# Fitting a minibinder to an IS200/IS605 family transposase

The surface that this minibinder covered lay where a helix of the target ran beside a stretch of beta strand. The target was an IS200/IS605 family transposase, possibly just one domain of it, and the patch mixed acidic side chains, small hydrophobic ones and exposed backbone. All structures and effects here came from computation, with nothing measured at the bench.

The target sequence: MEVTHVKSTPGARYHINYHLVWCPKYRCPVLVGKIQERLQGLLGEIAERWGIEVVAQEVMPDHIHLFVSAPPKFSPAQLAQLFKGTTSRVLRQEFPTEIDRHIWKVGTLWAPSYDVGTAGHVSASVIKRYILECQKL

The starting binder, 74 residues long: QVLEVYPGPPDTPPPGDSEWVQLSDDEWIAVPKELLPPSKSVYRMVRLPDGRRAMVKLRRDENGNPVAKRVSLN

The predicted pose of the binder on its target:
């Protein structure tokens, strides 16, 4: 179902760039190997489903950086819940042994907090330059 | 599921109903046309020629041409 209250004129529609950072409970370095790969895929699947653009993603063993461009109807809290909720459920379902080994309380994967920053088009350009500089290694 | 990245410019047409999409100077992906509807981004894991994996964004530009951009930083 298309959102009918969104204007279609060139100046009426825009996206907001967010930088989301969150980590596993206890900052356990669990996001490696097949879990890392599955998480990277899930972030893309969620973005496709909800009309959110992934500008960049970086999955480290003990935290995630997710750079998204989203319609203004999504608040930072909604974005965090959207990405954290689905990924927690799927990863706990698919990798129960690996996650239970580090996080003995069933029912949680992520620490409850997250960090968020907002930025205009300059943030997207900075991310692009960062990628290009990392490729000079 | 995971798309393969080929080195060098392609010397054959892409298989089936696919399009060649350039990822970098020497990296190319054969992308099924049904994967890229207009005005929608799709995210797929790829295997680079060196064996590493990356996440790429696939879409069509304003002229309908397929474009690819790597979005995973590691």
């Amino acid at each position: 179902m298309e959102v009918t209250h969104v204007k279609s004129t060139p100046g009426a529609r825009y996206h907001i760039n967010y930088h989301l950072v969150w980590c596993p409970k206890y900052r356990c370095p669990v996001l490696v190997g097949k879990i890392q790969e599955r998480l990277q895929g899930l972030l893309g699947e969620i973005a496709e489903r909800w009309g959110i653009e992934v500008v960049a993603q970086e999955v480290m063993p003990d935290h995630i950086h997710l750079f998204v461009s989203a319609p203004p109807k999504f608040s930072p809290a909604q974005l965090a819940q959207l990405f954290k909720g689905t990924t927690s459920r799927v990863l706990r379902q698919e990798f129960p042994t690996e996650i239970d080994r580090h996080i003995w309380k069933v029912g949680t994967l992520w620490a409850p907090s997250y960090d968020v920053g907002t930025a205009g088009h300059v943030s997207a350009s900075v991310i692009k330059r960062y990628i290009l500089e990392c490729q000079k290694l | 599921q995971v798309l393969e990245v080929y080195p060098g410019p392609p010397d054959t047409p892409p298989p089936g109903d696919s399009e060649w999409v350039q990822l970098s100077d020497d990296e190319w992906i054969a992308v099924p046309k049904e994967l890229l509807p207009p005005s929608k981004s799709v995210y797929r894991m790829v295997r680079l020629p060196d064996g590493r994996r990356a996440m790429v964004k696939l879409r069509r530009d304003e002229n309908g041409n397929p474009v690819a951009k790597r979005v995973s930083l590691n």

The binder's third strand laid Y43 and R44 against the target's helix around E48. On its fourth strand, R53 and K57 paired with the target's E37 and E53, with M55 between them. Its tail, from V71 to N74, followed the target's strand. Each mutant was built on the best design so far, the incumbent, and compared with it.

## The strands and their flanking loops

With M45S and V71W, the binder was predicted to grip the target far worse. No reliable bound arrangement emerged, so only the old contacts offered clues. M45, on the third strand, had just grazed the target's E37 and Q40. V71 had rested on the target's V54 and V55 while hydrogen bonding, backbone to backbone, with Q57. Tryptophan may have been too bulky for that pairing, though either mutation could have contributed.

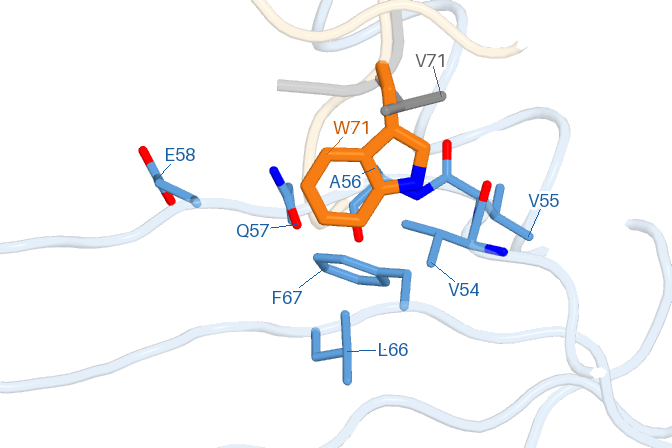
V71W is overlaid on the earlier pose near target V54 to E58, with the old side chain gray, the new one orange and target residues blue. Only one of the repeated predictions is pictured each time, with dashes for its possible hydrogen bonds; some don't hold up in repeat predictions, and the text doesn't count them.

Given K40Y, S41V, R53M and S72D, the binder looked likely to bind far worse. Three of these were loop positions in only glancing contact, but R53 had packed against the target's E37 and formed a salt bridge with it. Methionine could not supply that charge. Together the mutations removed two positive charges and added a negative one, plausibly a poor trade against an acidic surface.

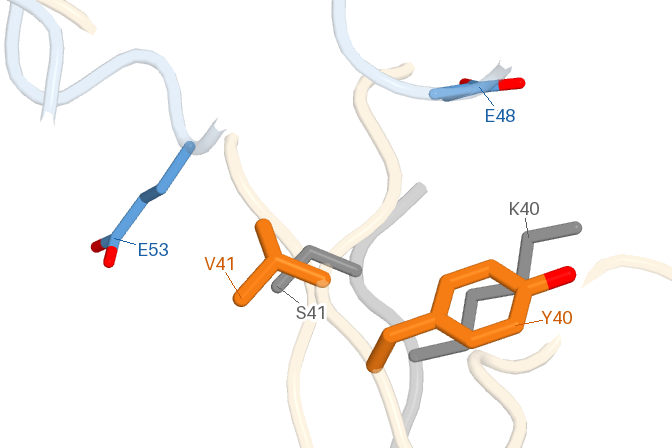
K40Y and S41V are overlaid on the earlier pose beside target E48 and E53.

Predicted binding with M55V and K57R improved. On the fourth strand, methionine had lain against the target's G41 and Q57, whereas the shorter, strand-friendly valine met Q40. Arginine kept lysine's salt bridge to the target's E53, packed against that residue too, and added a hydrogen bond to the backbone of V54. Its broad guanidinium group can serve several partners at once, which may have helped, although the two mutations were never separated. Both entered the incumbent.

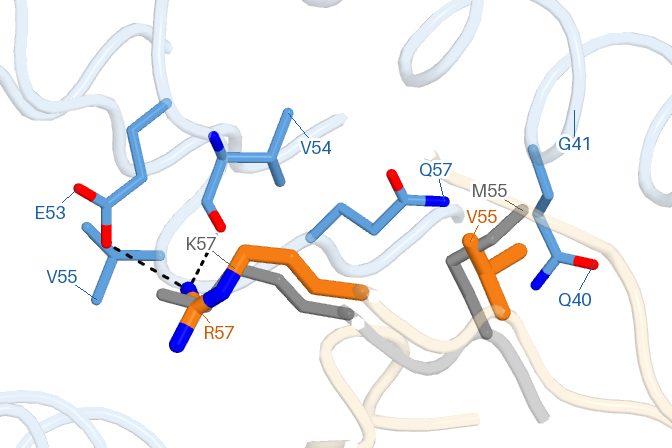
M55V and K57R are shown with target Q40, G41, E53, V54, V55 and Q57.

## The charged contacts and their neighbours

With R44E and N74M, the modelled grip was far worse. R44 had formed a salt bridge with the target's E48, and glutamate would have set like charges face to face. At the tip of the tail, N74 had hydrogen bonded with the target's Q40 and the backbone of V59, and methionine offered no polar amide. The mutant found no convincing pose, so repulsion remained an inference.

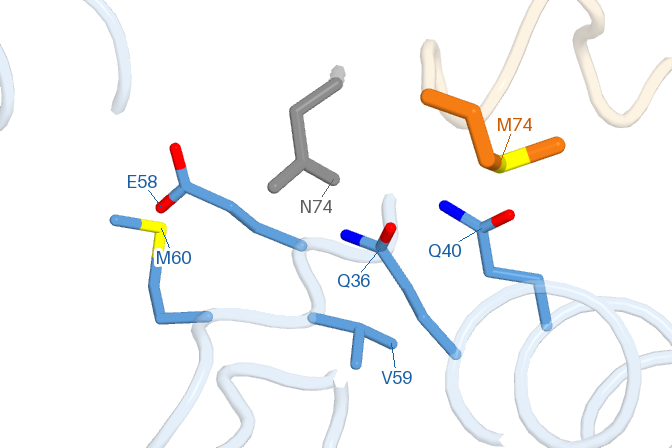
N74M is overlaid on the earlier pose near target Q36, Q40, E58, V59 and M60.

Given R57Q and L73K, the binder was expected to bind far worse. Glutamine removed the charge that had paired with the target's E53. In the tail, L73 had nestled against the target's A56, E58 and I131, its backbone bonded to that of Q57. Lysine brought a charge into that partly hydrophobic spot, and the nearby glutamate may not have been compensation enough.

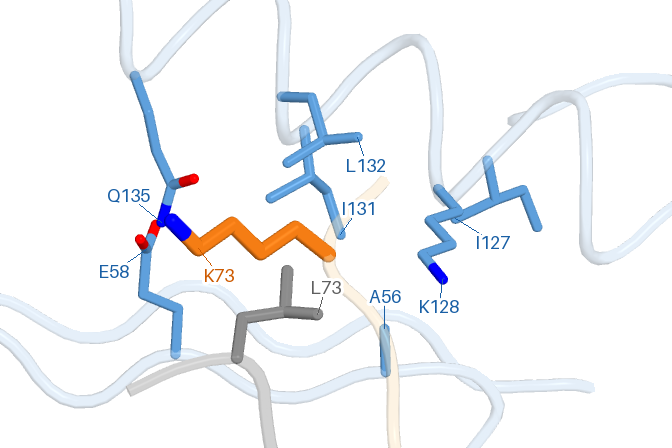
L73K is overlaid on the earlier pose near target A56, E58 and I131.

Computed binding with S41L and M45Q held about level. Serine, in the loop before the third strand, had only brushed the target's E48, while leucine packed against E53. Glutamine exchanged methionine's packing on the target's E37 for a hydrogen bond to its backbone and contact with G41. The binder's Y43 also gained contacts with the target's A47 and I52, and its V55 with Q57. These additions brought no clear advantage, and the incumbent stayed.

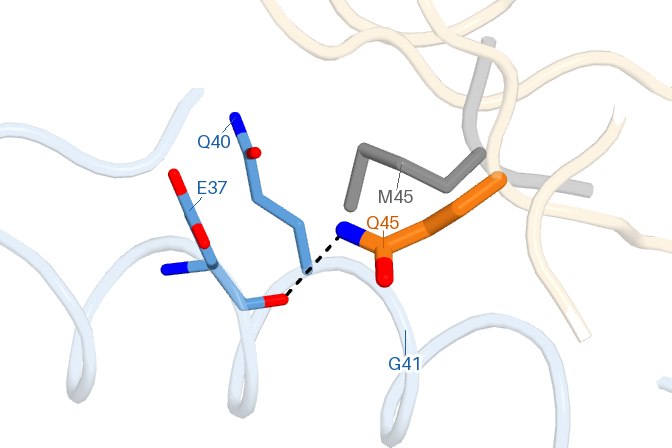
M45Q is shown beside target E37, Q40 and G41.

With K40Q and R53H, the predicted grip was far worse. K40 had scarcely reached the target's E48, but R53 had been the charged partner of E37. Histidine is shorter than arginine and mostly neutral, so it probably could not sustain the salt bridge. As in the earlier mutant that changed both positions, their effects could not be told apart.

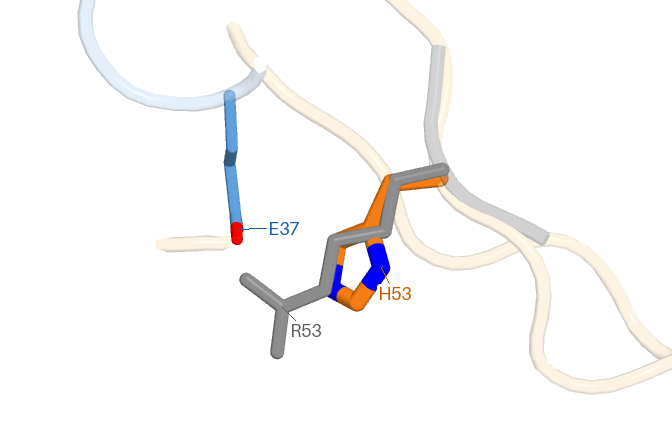
R53H is overlaid on the earlier pose beside target E37.

## The tail and the helix-facing positions

Given R44K and V71Y, the binder looked likely to bind far worse. Lysine preserved the charge facing the target's E48, though with less reach and fewer hydrogen bond donors. Tyrosine put a large ring where valine had sat on the target's V54 and V55. Crowding of the tail seemed the simpler explanation, but a need for arginine at binder position 44 remained possible.

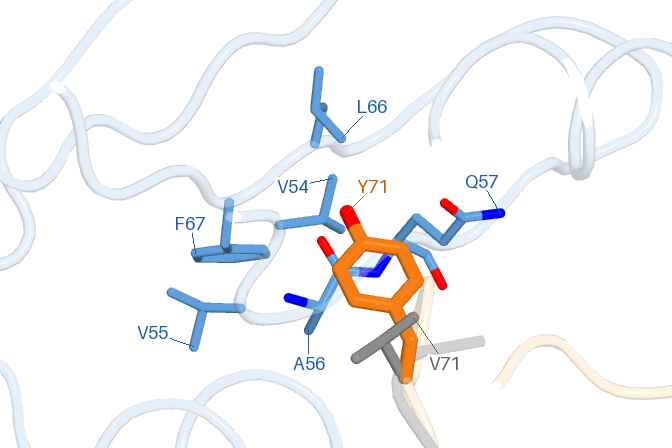
V71Y is overlaid on the earlier pose near target V54 to Q57, L66 and F67.

Predicted binding with V71Y and L73V worsened sharply. Both side chains stayed largely hydrophobic, but one grew and the other shrank. The old residues had each joined side-chain packing to a backbone bond with the target's Q57, and valine may have fallen short of I131 where leucine had reached it. Shape therefore seemed to matter in the tail, beyond mere greasiness.

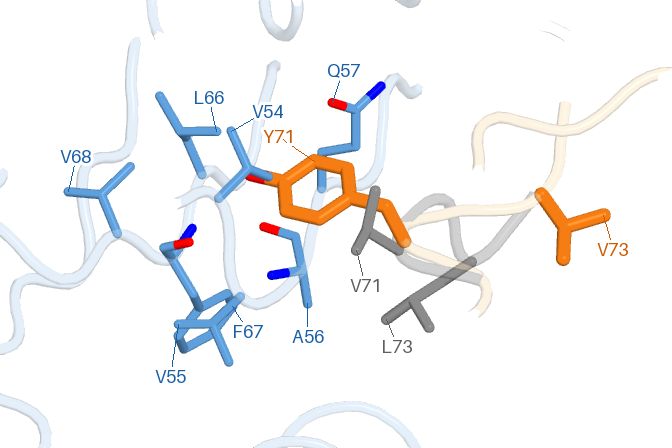
L73V and V71Y are overlaid on the earlier pose near target V54 to Q57 and L66 to V68.

With K40A, M45F, N63D and K69E, the modelled grip was far worse. N63, in a loop, and K69, on the fifth strand, had made no lasting contact with the target, and K40 very little. Phenylalanine may have fitted badly where M45 had leaned on the target's E37. The binder also became markedly more negative, which could have hurt near so many glutamates. The contacts alone did not settle it.

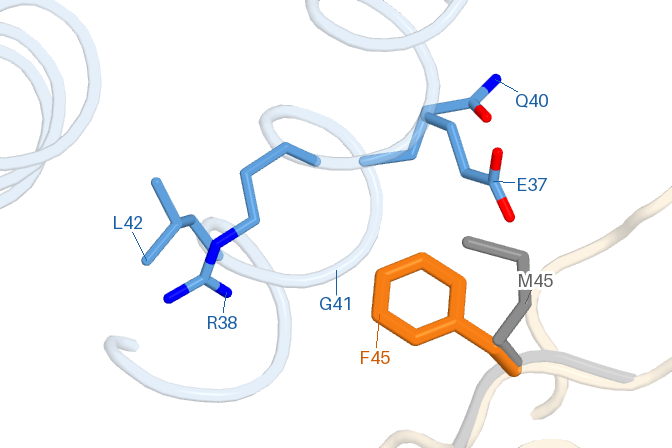
M45F is overlaid on the earlier pose near target E37, R38, Q40, G41 and L42.

Given M45Q, R57F, L73Y and N74W, the binder was expected to bind far worse. M45Q had been tolerated alongside S41L, so suspicion fell on the aromatic rings. Phenylalanine could make neither R57's salt bridge to the target's E53 nor its bond to the V54 backbone. Tyrosine and tryptophan added bulk where the tail had fitted against the target's strand.

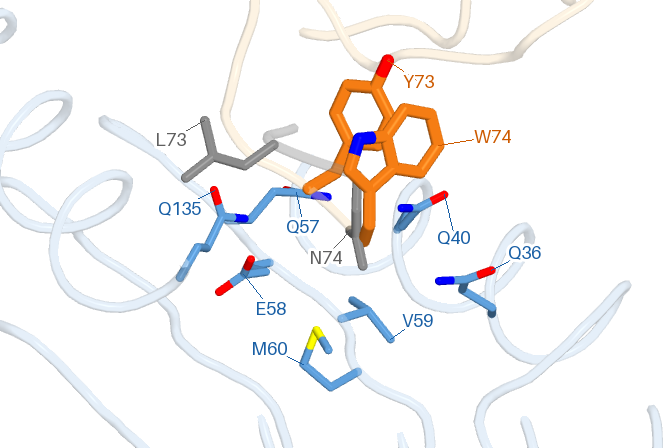
L73Y and N74W are overlaid on the earlier pose near target Q36, Q40, Q57 to M60 and Q135.

Computed binding with V71M and N74Y worsened greatly. Methionine is flexible, but it lacks the compact, branched shape that had sat on the target's V54 and V55. Tyrosine replaced the small terminal residue that had bonded with the target's Q40 and V59. Every replacement at binder position 71 had been larger than valine, suggesting limited room, though none was tested alone.

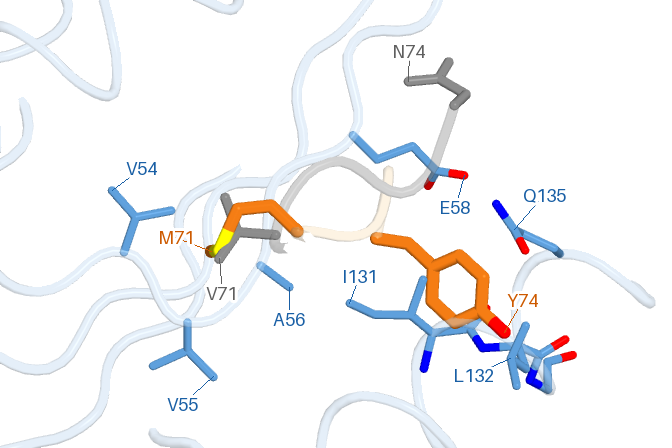
N74Y and V71M are overlaid on the earlier pose near target V54 to A56, E58 and I131.

## The third strand and its surroundings

With Y43F, R44Q, R53W and K69P, the predicted grip was far worse. Y43 had lain across the target's G44, E48 and V54 and hydrogen bonded to the V54 backbone, presumably through the hydroxyl that phenylalanine lacks. Losing both arginines removed the charges paired with the target's E48 and E37. Proline could also have disturbed the binder's fifth strand. Any of these might have sufficed.

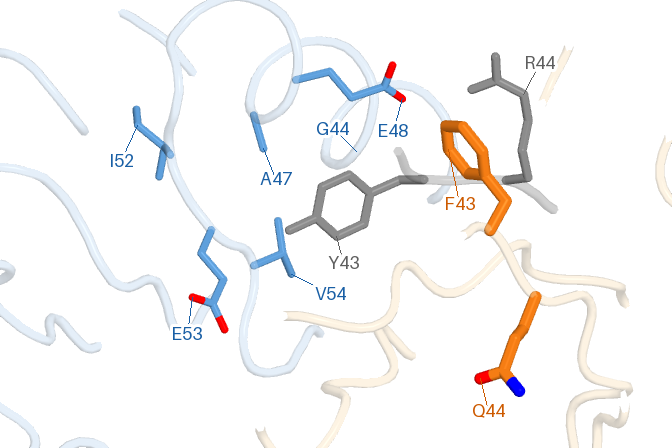
Y43F and R44Q are overlaid on the earlier pose near target G44, A47, E48 and I52 to V54.

Given V42P, Y43W, M45L and V55I, the binder looked likely to bind far worse. Proline, which has no backbone NH, may have distorted the third strand where V42 had packed on the target's E48. Tryptophan changed both the size and the hydrogen bonding of Y43 next door. The other mutations, facing the target's E37 and Q40, were milder but could not be cleared.

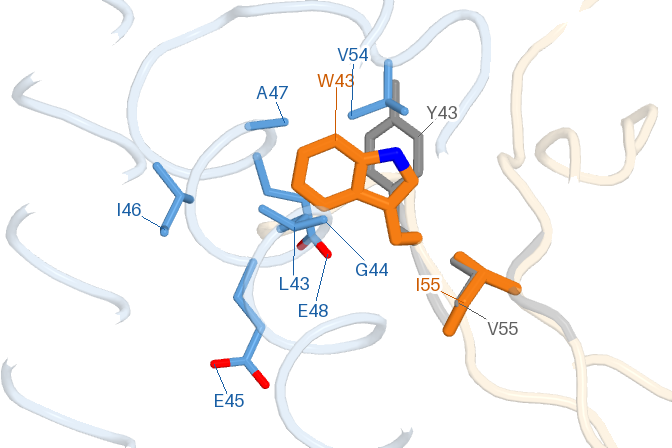
Y43W and V55I are overlaid on the earlier pose near target L43 to E48 and V54.

Predicted binding with P37K and V42A improved. Neither proline nor lysine at this loop position made steady contact with the target, and alanine only skimmed the target's E48, where valine had packed. The contacts did not explain the gain. Extra positive charge or a more relaxed loop might have helped. Both mutations joined the incumbent.

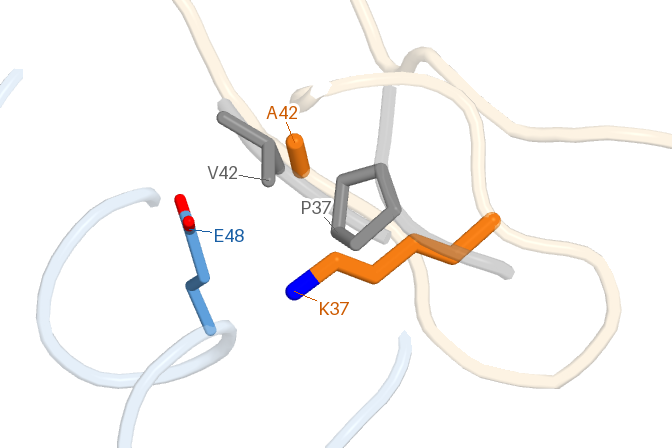
V42A and P37K are shown with target E48.

With V5T, I29L, S41I and L58I, the binder was modelled to grip better. Of these, only position 41 touched the target, with isoleucine packing on E53 where serine had merely brushed E48. The binder's K40 gained a salt bridge to the target's E48, and Y43 a hydrogen bond to the I52 backbone. The loop may have seated better, but leucine had made similar contact with E53 without a net gain, so isoleucine could not take sole credit. All four were carried forward.

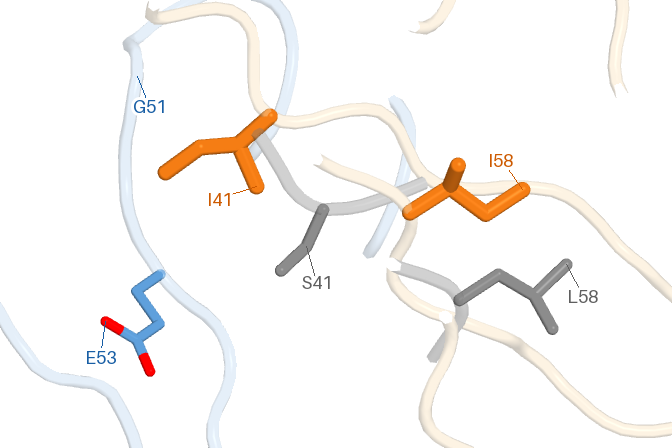
S41I and L58I are shown with target G51 and E53.

Given M45N and E62K, the binder was expected to bind worse. Methionine had lightly touched the target's E37, Q40 and G41, while the shorter asparagine grazed only G41. The binder's V55 also lost its packing against the target's Q57. Loop position 62 made no steady contact before or after. Thinner packing may have been responsible, and added positive charge was evidently no guarantee of a gain. The incumbent stayed.

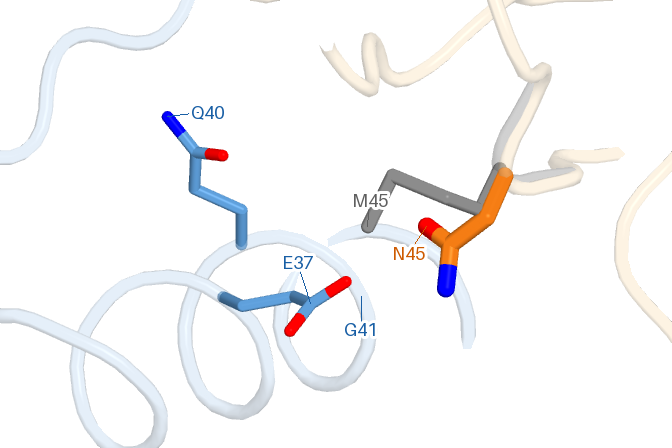
M45N is shown beside target E37, Q40 and G41.

## What the target asked of a binder

The best design carried V5T, I29L, P37K, S41I, V42A, M55V, K57R and L58I. Its interface was modelled with confidence, and it was predicted to bind far better than the starting binder.

Its sequence: QVLETYPGPPDTPPPGDSEWVQLSDDEWLAVPKELLKPSKIAYRMVRLPDGRRAVVRIRRDENGNPVAKRVSLN

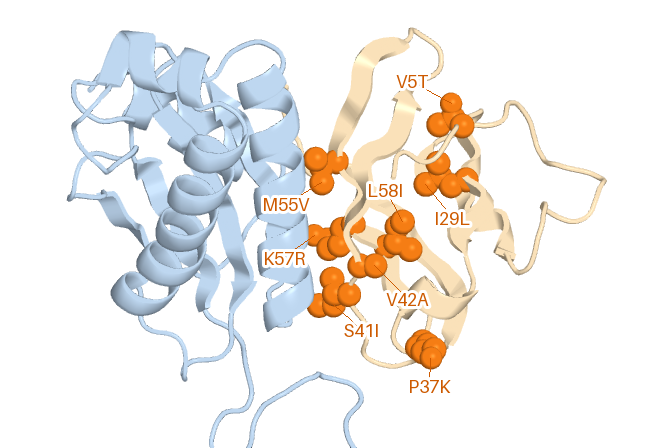
The final complex is shown with the target pale blue, the binder pale orange and the side chains that differ from the start as orange spheres.

The predictions favored long, positive side chains placed opposite the target's glutamates: the binder's K40 and R44 at E48, R53 at E37, and R57 and R59 at E53. They favored tyrosine at binder position 43, lying on the target's helix and hydrogen bonding to the backbone of I52 and V54. The binder's I41 packed on the target's E53, and its compact V55 on Q40 and Q57.

In the tail, the predictions favored valine at 71 and leucine at 73, pairing with the target's Q57 backbone while packing on its strand and on I131. A small polar N74 completed the contact at the target's Q40 and V59.

Since every mutant combined mutations, these preferences were inferred from groups. The changes to avoid appeared to be enlarging or reshaping the tail residues, replacing Y43, putting proline in a strand, and neutralizing or reversing the charges that faced the target's glutamates.